# Reading a nanobody interface on CutA1

At the centre of this site on CutA1, a bacterial divalent ion tolerance protein, a loop glutamate meets both CDR1 and CDR3 of a 120-residue nanobody. The surrounding surface is largely acidic, interspersed with aromatic rings.

Target sequence: MVVLTTTDSEDVAAELASGLVAAGLAACVQIGGPVRSLYRWEGEVKDEREWQLWIKTTYERLPEVNRHIEREHPYEVPEVLALPVLAGSEAYLDWVSEQTAR

Starting nanobody: EVQLAESGGGLVEPGGSLRLSCAASGRNIKWIDMGWGRQAPGKQRELVATITYDGNTNYVDSVKGRFTISRDNAKNTVYLQMNSLKPEDTAVYYCNARILINRAGSFNSWGQGTQVTVSS

The predicted pose of the binder on its target:
């Protein structure tokens, strides 16, 4: 599984990533950015900088990843999207499972 | 969602001191701007002290120099030290968290309140 979330602060992104890895909830978190995010809010189109987190984890750990983000993310309704991995190298996927095993 | 639980209120004589505590749960307050508001009988609730996530404080004029807001992120707790209390400080005091919904919106979350009564 890859879980995507975003923040408006590189420091927040770094803290979230560190917490997920330290808790064994993610094997790896890549921080990308800055990116430009365009979205409509209250009738206006906003254009803001964000940092993306690419969280490498397993389906089994997904509920705990979600709870961690809910607790630690500064937003009440953060962007959190879970994407299934269609295919990957067996060794890499095994490593992800090992690093997130209880 | 955040739950806020205030404590430390009570009856105190004019000139006295109280320390209010606000224990937060459900969310880490590390990145959240916090505050204290109060509501006297028959009046609207007003924010009296705020502290940003990075420690910057602001106070309304009526409490400047007498009240001090602080935070202890390790304990997920915010404090209000109230010194030189006056009868006009009598109110229910509420802990506040300014919750960002997402990049564009916010709302205030309030606790249940703790009564502070200043009387002779």
């Amino acid at each position: 599984m890859v879980v995507l979330t975003t923040t408006d602060s590189e420091d927040v992104a770094a803290e979230l990533a560190s917490g997920l890895v330290a808790a064994g909830l993610a094997a790896c978190v890549q921080i990308g950015g800055p990116v430009r995010s365009l979205y409509r809010w209250e009738g206006e189109v906003k254009d803001e900088r964000e940092w993306q987190l690419w969280i490498k984890t397993t389906y089994e750990r997904l509920p705990e990843v979600n709870r961690h983000i809910e607790r630690e993310h500064p937003y009440e309704v953060p962007e959190v999207l879970a994407l299934p991995v269609l295919a990957g190298s067996e060794a890499y996927l095994d490593w992800v499972s090992e690093q997130t095993a209880r | 969602e955040v739950q806020l639980a205030e404590s430390g209120g009570g009856l105190v004589e004019p000139g006295g001191s109280l320390r209010l505590s606000c224990a937060a749960s459900g969310r880490n307050i590390k990145w959240i701007d916090m505050g204290w508001g109060r509501q006297a009988p028959g009046k609207q609730r007003e924010l009296v002290a705020t502290i940003t996530y990075d420690g910057n404080t602001n106070y309304v004029d009526s409490v400047k120099g007498r009240f001090t807001i602080s935070r202890d992120n390790a304990k997920n707790t915010v404090y209000l030290q109230m010194n030189s209390l006056k009868p006009e400080d009598t109110a229910v005091y509420y802990c506040n968290a300014r919750i960002l919904i997402n990049r564009a919106g916010s709302f205030n979350s309030w606790g249940q309140g703790t009564q502070v009564t200043v009387s002779s």

That glutamate is target Glu76. Numbering is sequential along each chain and follows no antibody scheme. All structures and outcomes here are computed predictions, not measurements. Each design is compared with the parent sequence, the best one so far, and its replacements carry forward only if it improves on that parent.

## Asn28Asp, Trp31Leu and Phe107Gly

Combining Asn28Asp and Trp31Leu in CDR1 with Phe107Gly in CDR3 gives a predicted loss. In the parent, Asn28 hydrogen-bonds to target Glu72, Trp31 covers a helix and Pro74 of the target, and Phe107 rests against target Glu76. The new complex cannot be modelled reliably, and this design alone cannot show which replacement is responsible.

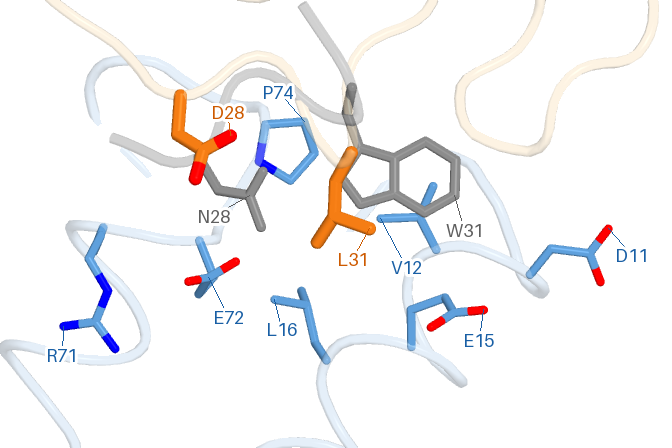
Trp31Leu and Asn28Asp near target Val12, Glu15, Glu72 and Pro74, with old side chains gray, new ones orange and target residues blue. Only one of the repeated predictions is pictured each time, with dashes for its possible hydrogen bonds; some don't hold up in repeat predictions, and the text doesn't count them.

## Phe107Leu

Phe107Leu underperforms in silico. Leucine remains hydrophobic but lacks the flat ring that lies against target Glu76, and no dependable binding arrangement emerges. Hydrophobicity alone therefore seems insufficient here.

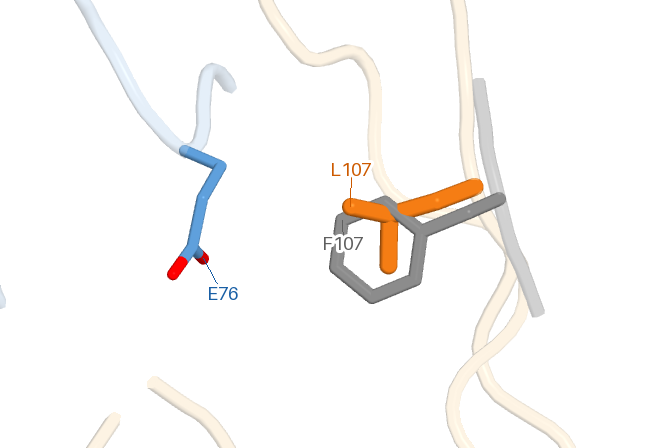
Phe107Leu beside target Glu76.

## Trp31Leu

On its own, Trp31Leu is predicted to destabilize the complex. The binder's tryptophan spans Asp11, Val12 and Glu15 on a target helix and reaches target Pro74 in the neighbouring loop. With leucine, the nanobody's placement becomes uncertain, plausibly because a smaller, branched side chain cannot bridge the two surfaces.

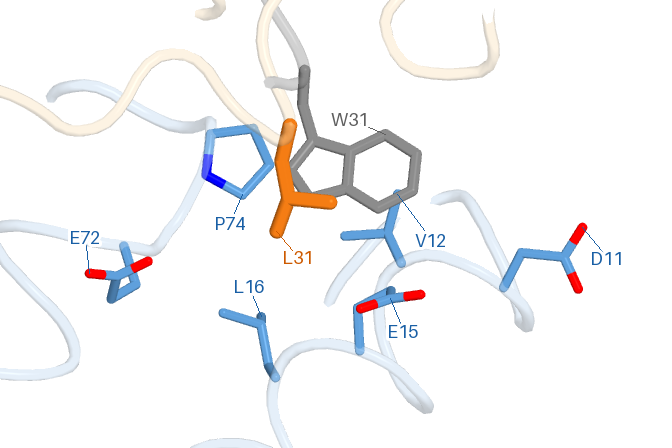
Trp31Leu among target Asp11, Val12, Glu15 and Pro74.

## Arg103Gly

A predicted loss follows Arg103Gly in CDR3. Arginine forms salt bridges with target Glu48 and Glu50, hydrogen-bonds to the backbone of target Arg49, and lies against target Tyr39 and Tyr75. Glycine offers no side chain for these interactions and makes loops more flexible, which may explain why the model finds no convincing complex.

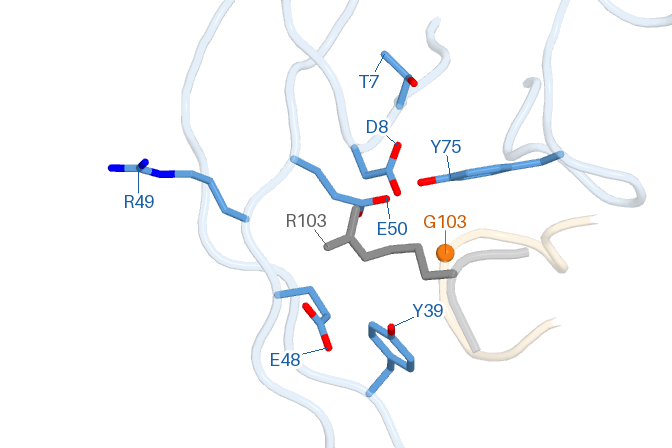
Arg103Gly with target Tyr39, Glu48, Arg49, Glu50 and Tyr75.

## Asn102Phe

Asn102Phe leaves the prediction essentially unchanged. This CDR3 asparagine only grazes target Trp41, Tyr75 and Val77. Phenylalanine does likewise and also brushes target Glu79, while binder Ile101 loses its packing against target Val77. Putting a ring near other rings does not guarantee a close fit.

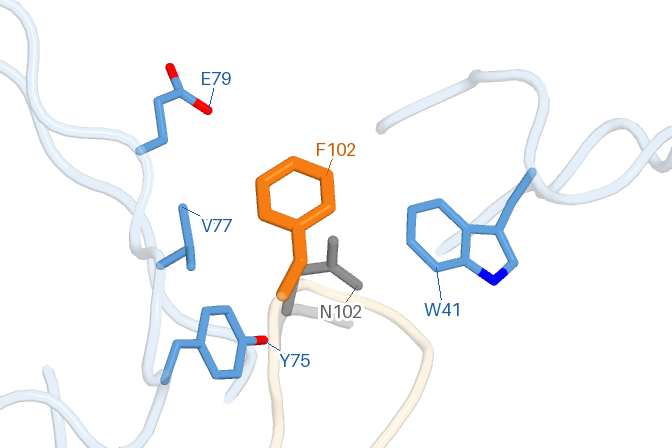
Asn102Phe near target Trp41, Tyr75, Val77 and Glu79.

## Gly26Thr

Gly26Thr, in CDR1, is neutral in silico. Both residues make only glancing contact with target Arg71. The backbone of binder Glu1 gains a hydrogen bond to target Glu76, without evident benefit.

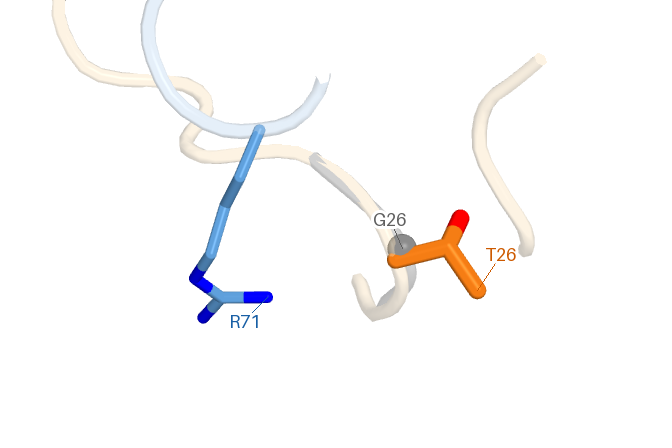
Gly26Thr next to target Arg71.

## Arg103Tyr

With Arg103Tyr, the design underperforms the parent in silico. Tyrosine has bulk and a hydrogen-bonding group, but cannot form arginine's salt bridges with target Glu48 and Glu50, and the nanobody has no trustworthy placement. Together with the glycine result, this suggests that the position needs positive charge as well as reach.

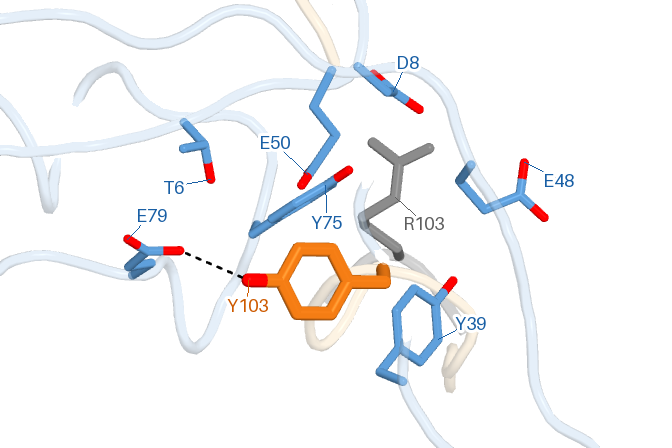
Arg103Tyr amid target Tyr39, Glu48, Glu50 and Tyr75.

## Asn28Asp

Asn28Asp alone produces a predicted loss. Asparagine hydrogen-bonds to target Glu72, and its backbone pairs with that of target Arg71. Aspartate has a similar shape, but exchanges a hydrogen-bond donor for a negative charge beside a glutamate. Repulsion is a reasonable inference, although the new geometry is too uncertain to inspect.

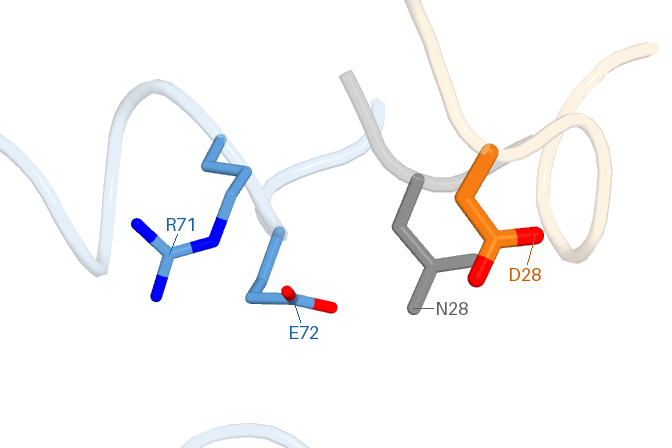
Asn28Asp beside target Arg71 and Glu72.

## Gly26Tyr

Gly26Tyr produces a predicted gain and enters the parent sequence. Where glycine merely skims target Arg71, tyrosine lies against target Glu76 and hydrogen-bonds to it, a reach that threonine lacks.

The neighbouring contacts shift too. Binder Arg27 adds hydrogen bonds to the target backbone at Arg71 and Tyr75. Binder Asn28 lets go of target Glu72 and now bonds to the Arg71 backbone through its side chain instead of its main chain. The gain may reflect this rearrangement as well as the ring.

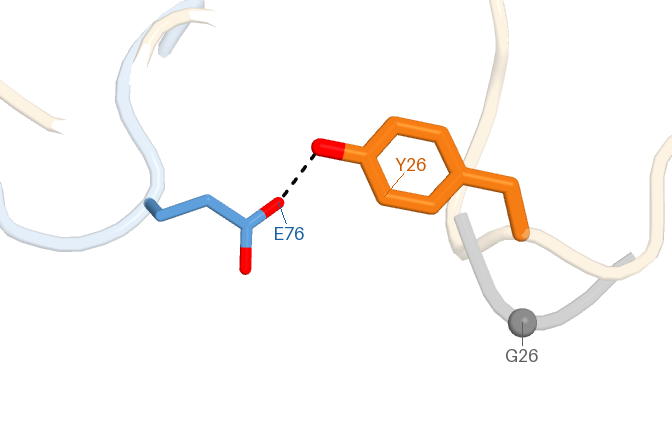
Gly26Tyr near target Glu76, with the old binder superimposed on the new pose.

## Lys30Arg

The CDR1 replacement Lys30Arg is predicted to stabilize the complex and is kept. In the current parent, lysine forms salt bridges with target Glu15 and Glu72, whereas arginine retains only the Glu15 bridge. A guanidinium group can pair well with a carboxylate, but the contacts alone do not explain the gain.

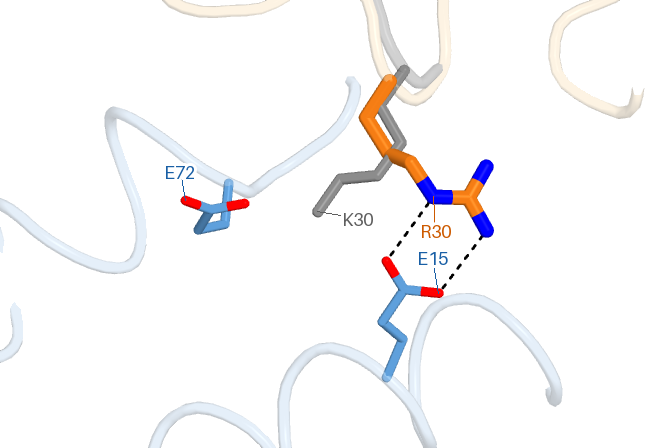
Lys30Arg with target Glu15 and Glu72.

## Arg98Asn, Gly105Glu and Phe107Tyr

Together, the CDR3 replacements Arg98Asn, Gly105Glu and Phe107Tyr perform about like the parent in silico and are not adopted. Neither residue at position 98 engages the target steadily. Glu105 settles against target Trp41, which glycine hardly reaches. Phe107 has no lasting contact in this parent, while Tyr107 hydrogen-bonds to target Glu76.

Losses elsewhere may offset these additions. Binder Arg27 gives up its salt bridge with target Glu76, and binder Leu100 and Ala104 lose packing against target Pro74 and Tyr39, respectively.

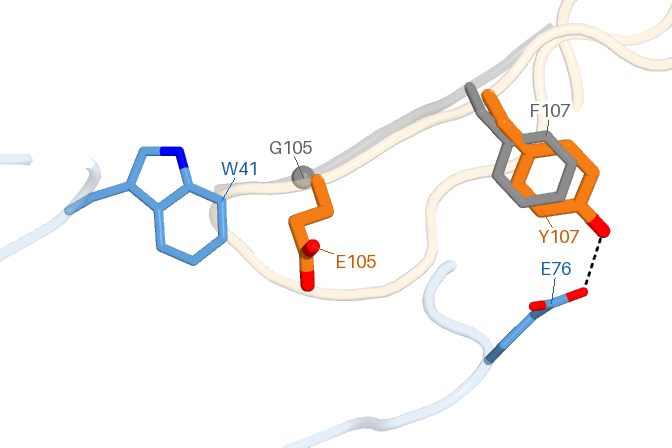
Gly105Glu and Phe107Tyr with target Trp41 and Glu76.

## Tyr26Ala, Ala104His and Gly105Glu

The design carrying Tyr26Ala, Ala104His and Gly105Glu outperforms the parent in silico and takes its place. His104 keeps alanine's contacts with target Tyr39 and Trp41, adds a hydrogen bond to that tyrosine and reaches target Lys46. A polar ring can thus supply both packing and hydrogen bonding to this strand surface. Glu105 also leans on target Trp41.

Ala26 surrenders tyrosine's contacts with target Glu76, and CDR1 returns toward its starting pattern, with binder Asn28 again pairing its backbone with target Arg71. The new CDR3 contacts may outweigh that sacrifice, but no single replacement can be credited.

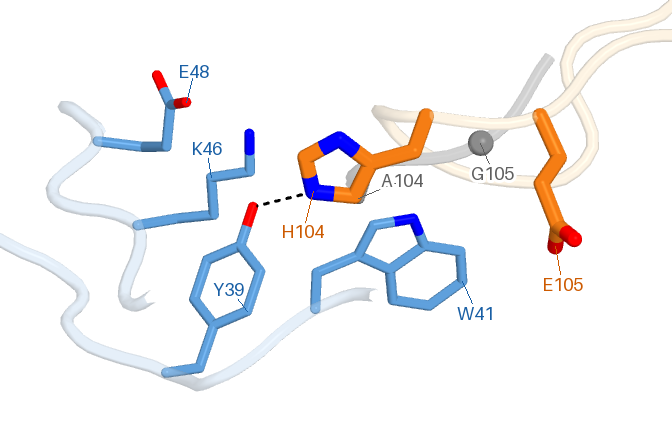
Ala104His and Gly105Glu near target Tyr39, Trp41, Lys46 and Glu48.

## Arg98Asn and Phe107Tyr

Arg98Asn with Phe107Tyr yields a predicted gain, and both carry forward. Unlike the parent's phenylalanine, Tyr107 presses against target Glu76 and hydrogen-bonds to it, as suits a hydroxyl-bearing ring beside a carboxylate. Position 98 still has no steady contact, although an indirect effect is possible. Binder Arg103 gains packing against target Tyr75, while binder Arg27 loses its bonds to target Glu76 and the target Glu70 backbone.

This pair is neutral when introduced with Gly105Glu into the earlier parent, so context appears to matter. Perhaps binder Tyr26 and Tyr107 fill overlapping roles at the same glutamate.

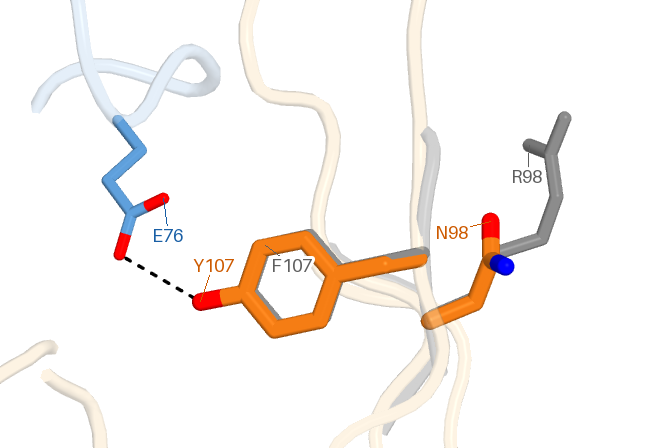
Phe107Tyr and Arg98Asn with target Glu76.

## Leu100His

Little changes in the prediction with Leu100His in CDR3, so leucine stays. Either side chain rests on target Tyr75, and the main-chain hydrogen bond to target Glu76 persists. Histidine apparently does the same job.

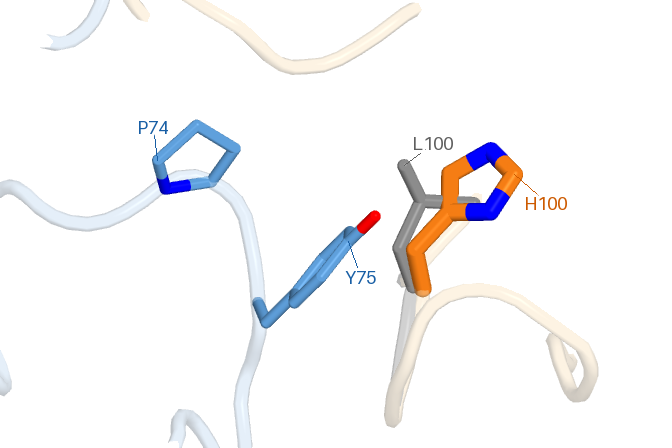
Leu100His beside target Pro74 and Tyr75.

## Asn28Thr

Asn28Thr roughly matches the parent in silico. Threonine loses the hydrogen bond to target Glu72 but preserves the packing there and the backbone pairing with target Arg71. That side-chain bond seems dispensable, which supports charge as the explanation for the aspartate result.

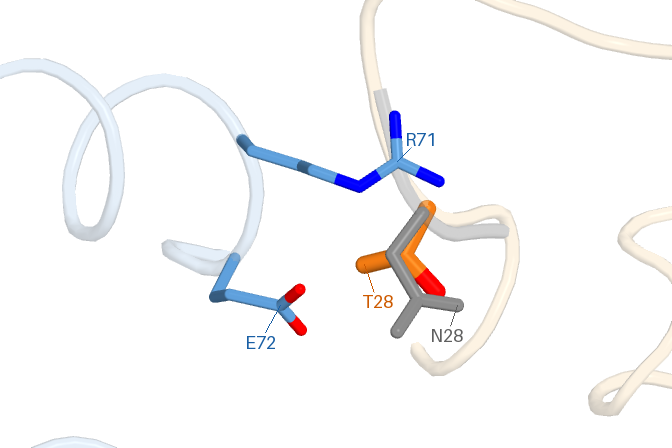
Asn28Thr near target Arg71 and Glu72.

## Ile99Val

Ile99Val brings neither a predicted gain nor a loss. Although a carbon smaller, valine maintains this CDR3 position's contact with target Glu76, against which binder Arg27 now also rests. The extra carbon seems to contribute little.

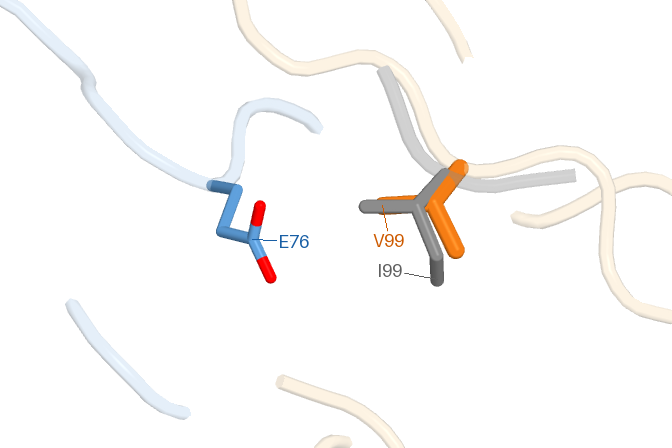
Ile99Val next to target Glu76.

## Arg27Thr and Tyr107Gln

Arg27Thr with Tyr107Gln is predicted to destabilize the complex severely. Arginine reaches from CDR1 to hydrogen-bond with the target backbone at His73 and Pro74, whereas the short threonine only brushes target Arg71. Gln107 scarcely meets target Glu76, losing tyrosine's packing and hydrogen bond. Binder Glu105 also comes close to the like-charged target Glu42. Weakening the contacts of both CDRs with one target loop probably drives the loss, though their shares cannot be separated.

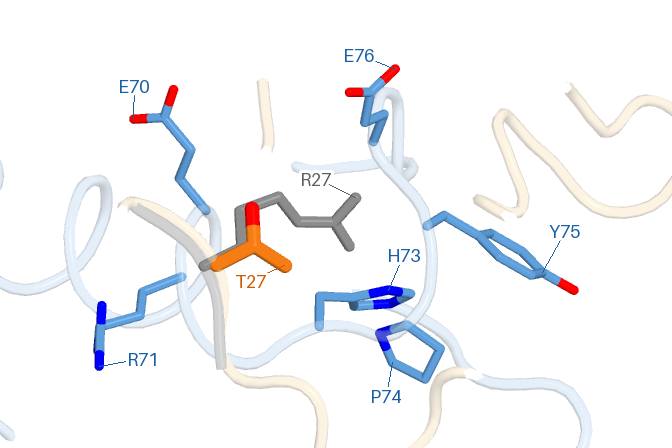
Arg27Thr with target Arg71, His73, Pro74 and Glu76.

## Asn28Asp and Ile101Asn

A large predicted loss accompanies Asn28Asp and Ile101Asn. In the parent, CDR3 residue Ile101 meets target Val77 through both packing and a backbone hydrogen bond. Asparagine is a polar substitute at that hydrophobic contact, while Asp28 again risks repulsion from target Glu72. No reliable complex is available to check either idea, and since aspartate is already unfavorable alone, the cost of Ile101Asn remains uncertain.

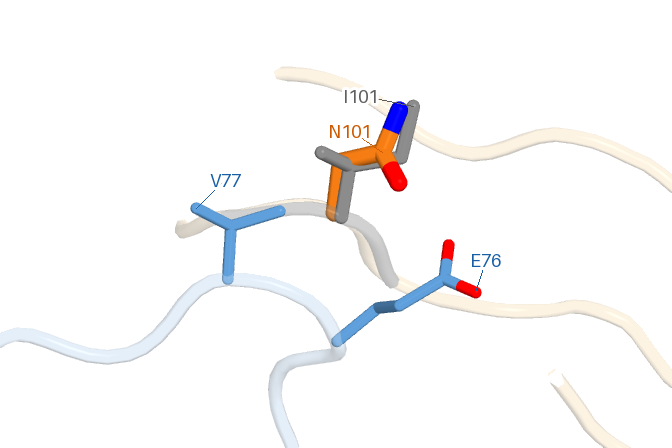
Ile101Asn beside target Glu76 and Val77.

## Leu100Lys and His104Ala

Leu100Lys combined with His104Ala underperforms by a wide margin in silico. Lys100 preserves leucine's contacts with target Tyr75 and Glu76. Ala104 still touches target Trp41 but loses histidine's contacts with target Tyr39 and Lys46. Binder Arg103 gains packing against target Tyr39 while losing its bond to the target Arg49 backbone. These changes point toward position 104, but a penalty from the lysine cannot be excluded.

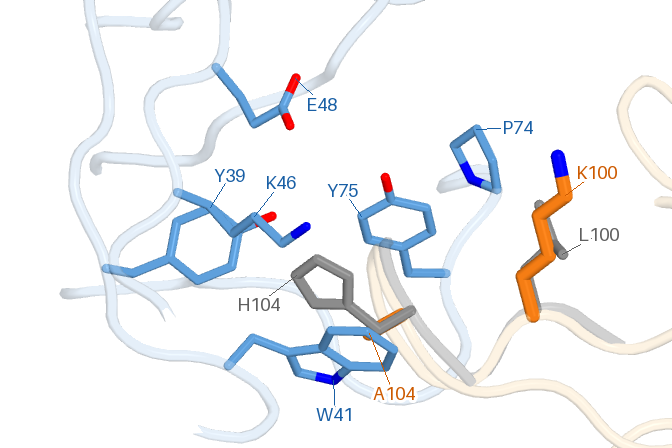
Leu100Lys and His104Ala with target Tyr39, Trp41, Lys46 and Tyr75.

## The resulting nanobody

The best design overall is the parent established by Arg98Asn and Phe107Tyr. It differs from the start by Gly26Ala, Lys30Arg, Arg98Asn, Ala104His, Gly105Glu and Phe107Tyr. It far outperforms the starting nanobody in silico, and its interface is predicted with confidence.

Final sequence: EVQLAESGGGLVEPGGSLRLSCAASARNIRWIDMGWGRQAPGKQRELVATITYDGNTNYVDSVKGRFTISRDNAKNTVYLQMNSLKPEDTAVYYCNANILINRHESYNSWGQGTQVTVSS

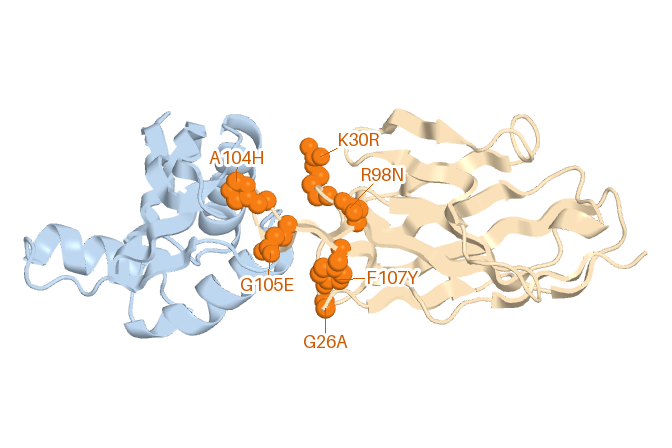
The whole final complex, with the target pale blue, the binder pale orange and side chains that differ from the start as orange spheres.

## What CutA1 wants from a binder

The predictions favor positive or hydrogen-bonding side chains against the target's acidic residues, supported by aromatic packing. Single replacements give the clearest evidence, favoring binder Arg103 at target Glu48 and Glu50, binder Arg30 at target Glu15, and the broad ring of binder Trp31 between the target helix and Pro74.

Combined replacements suggest a long hydrogen-bond donor at binder position 27 for the target loop's backbone, tyrosine at 107 for target Glu76, and histidine at 104 for target Tyr39 and Trp41. Binder positions 99 to 101 follow the target from Tyr75 to Val77 through packing and backbone bonds. Valine is tolerated at 99 and histidine at 100, while a hydrophobic residue is the safer choice at 101.

The predictions disfavor aspartate at binder position 28, where neutral asparagine or threonine serves. They also argue against removing the charge at 103 or exchanging the rings at 31 and 107 for leucine.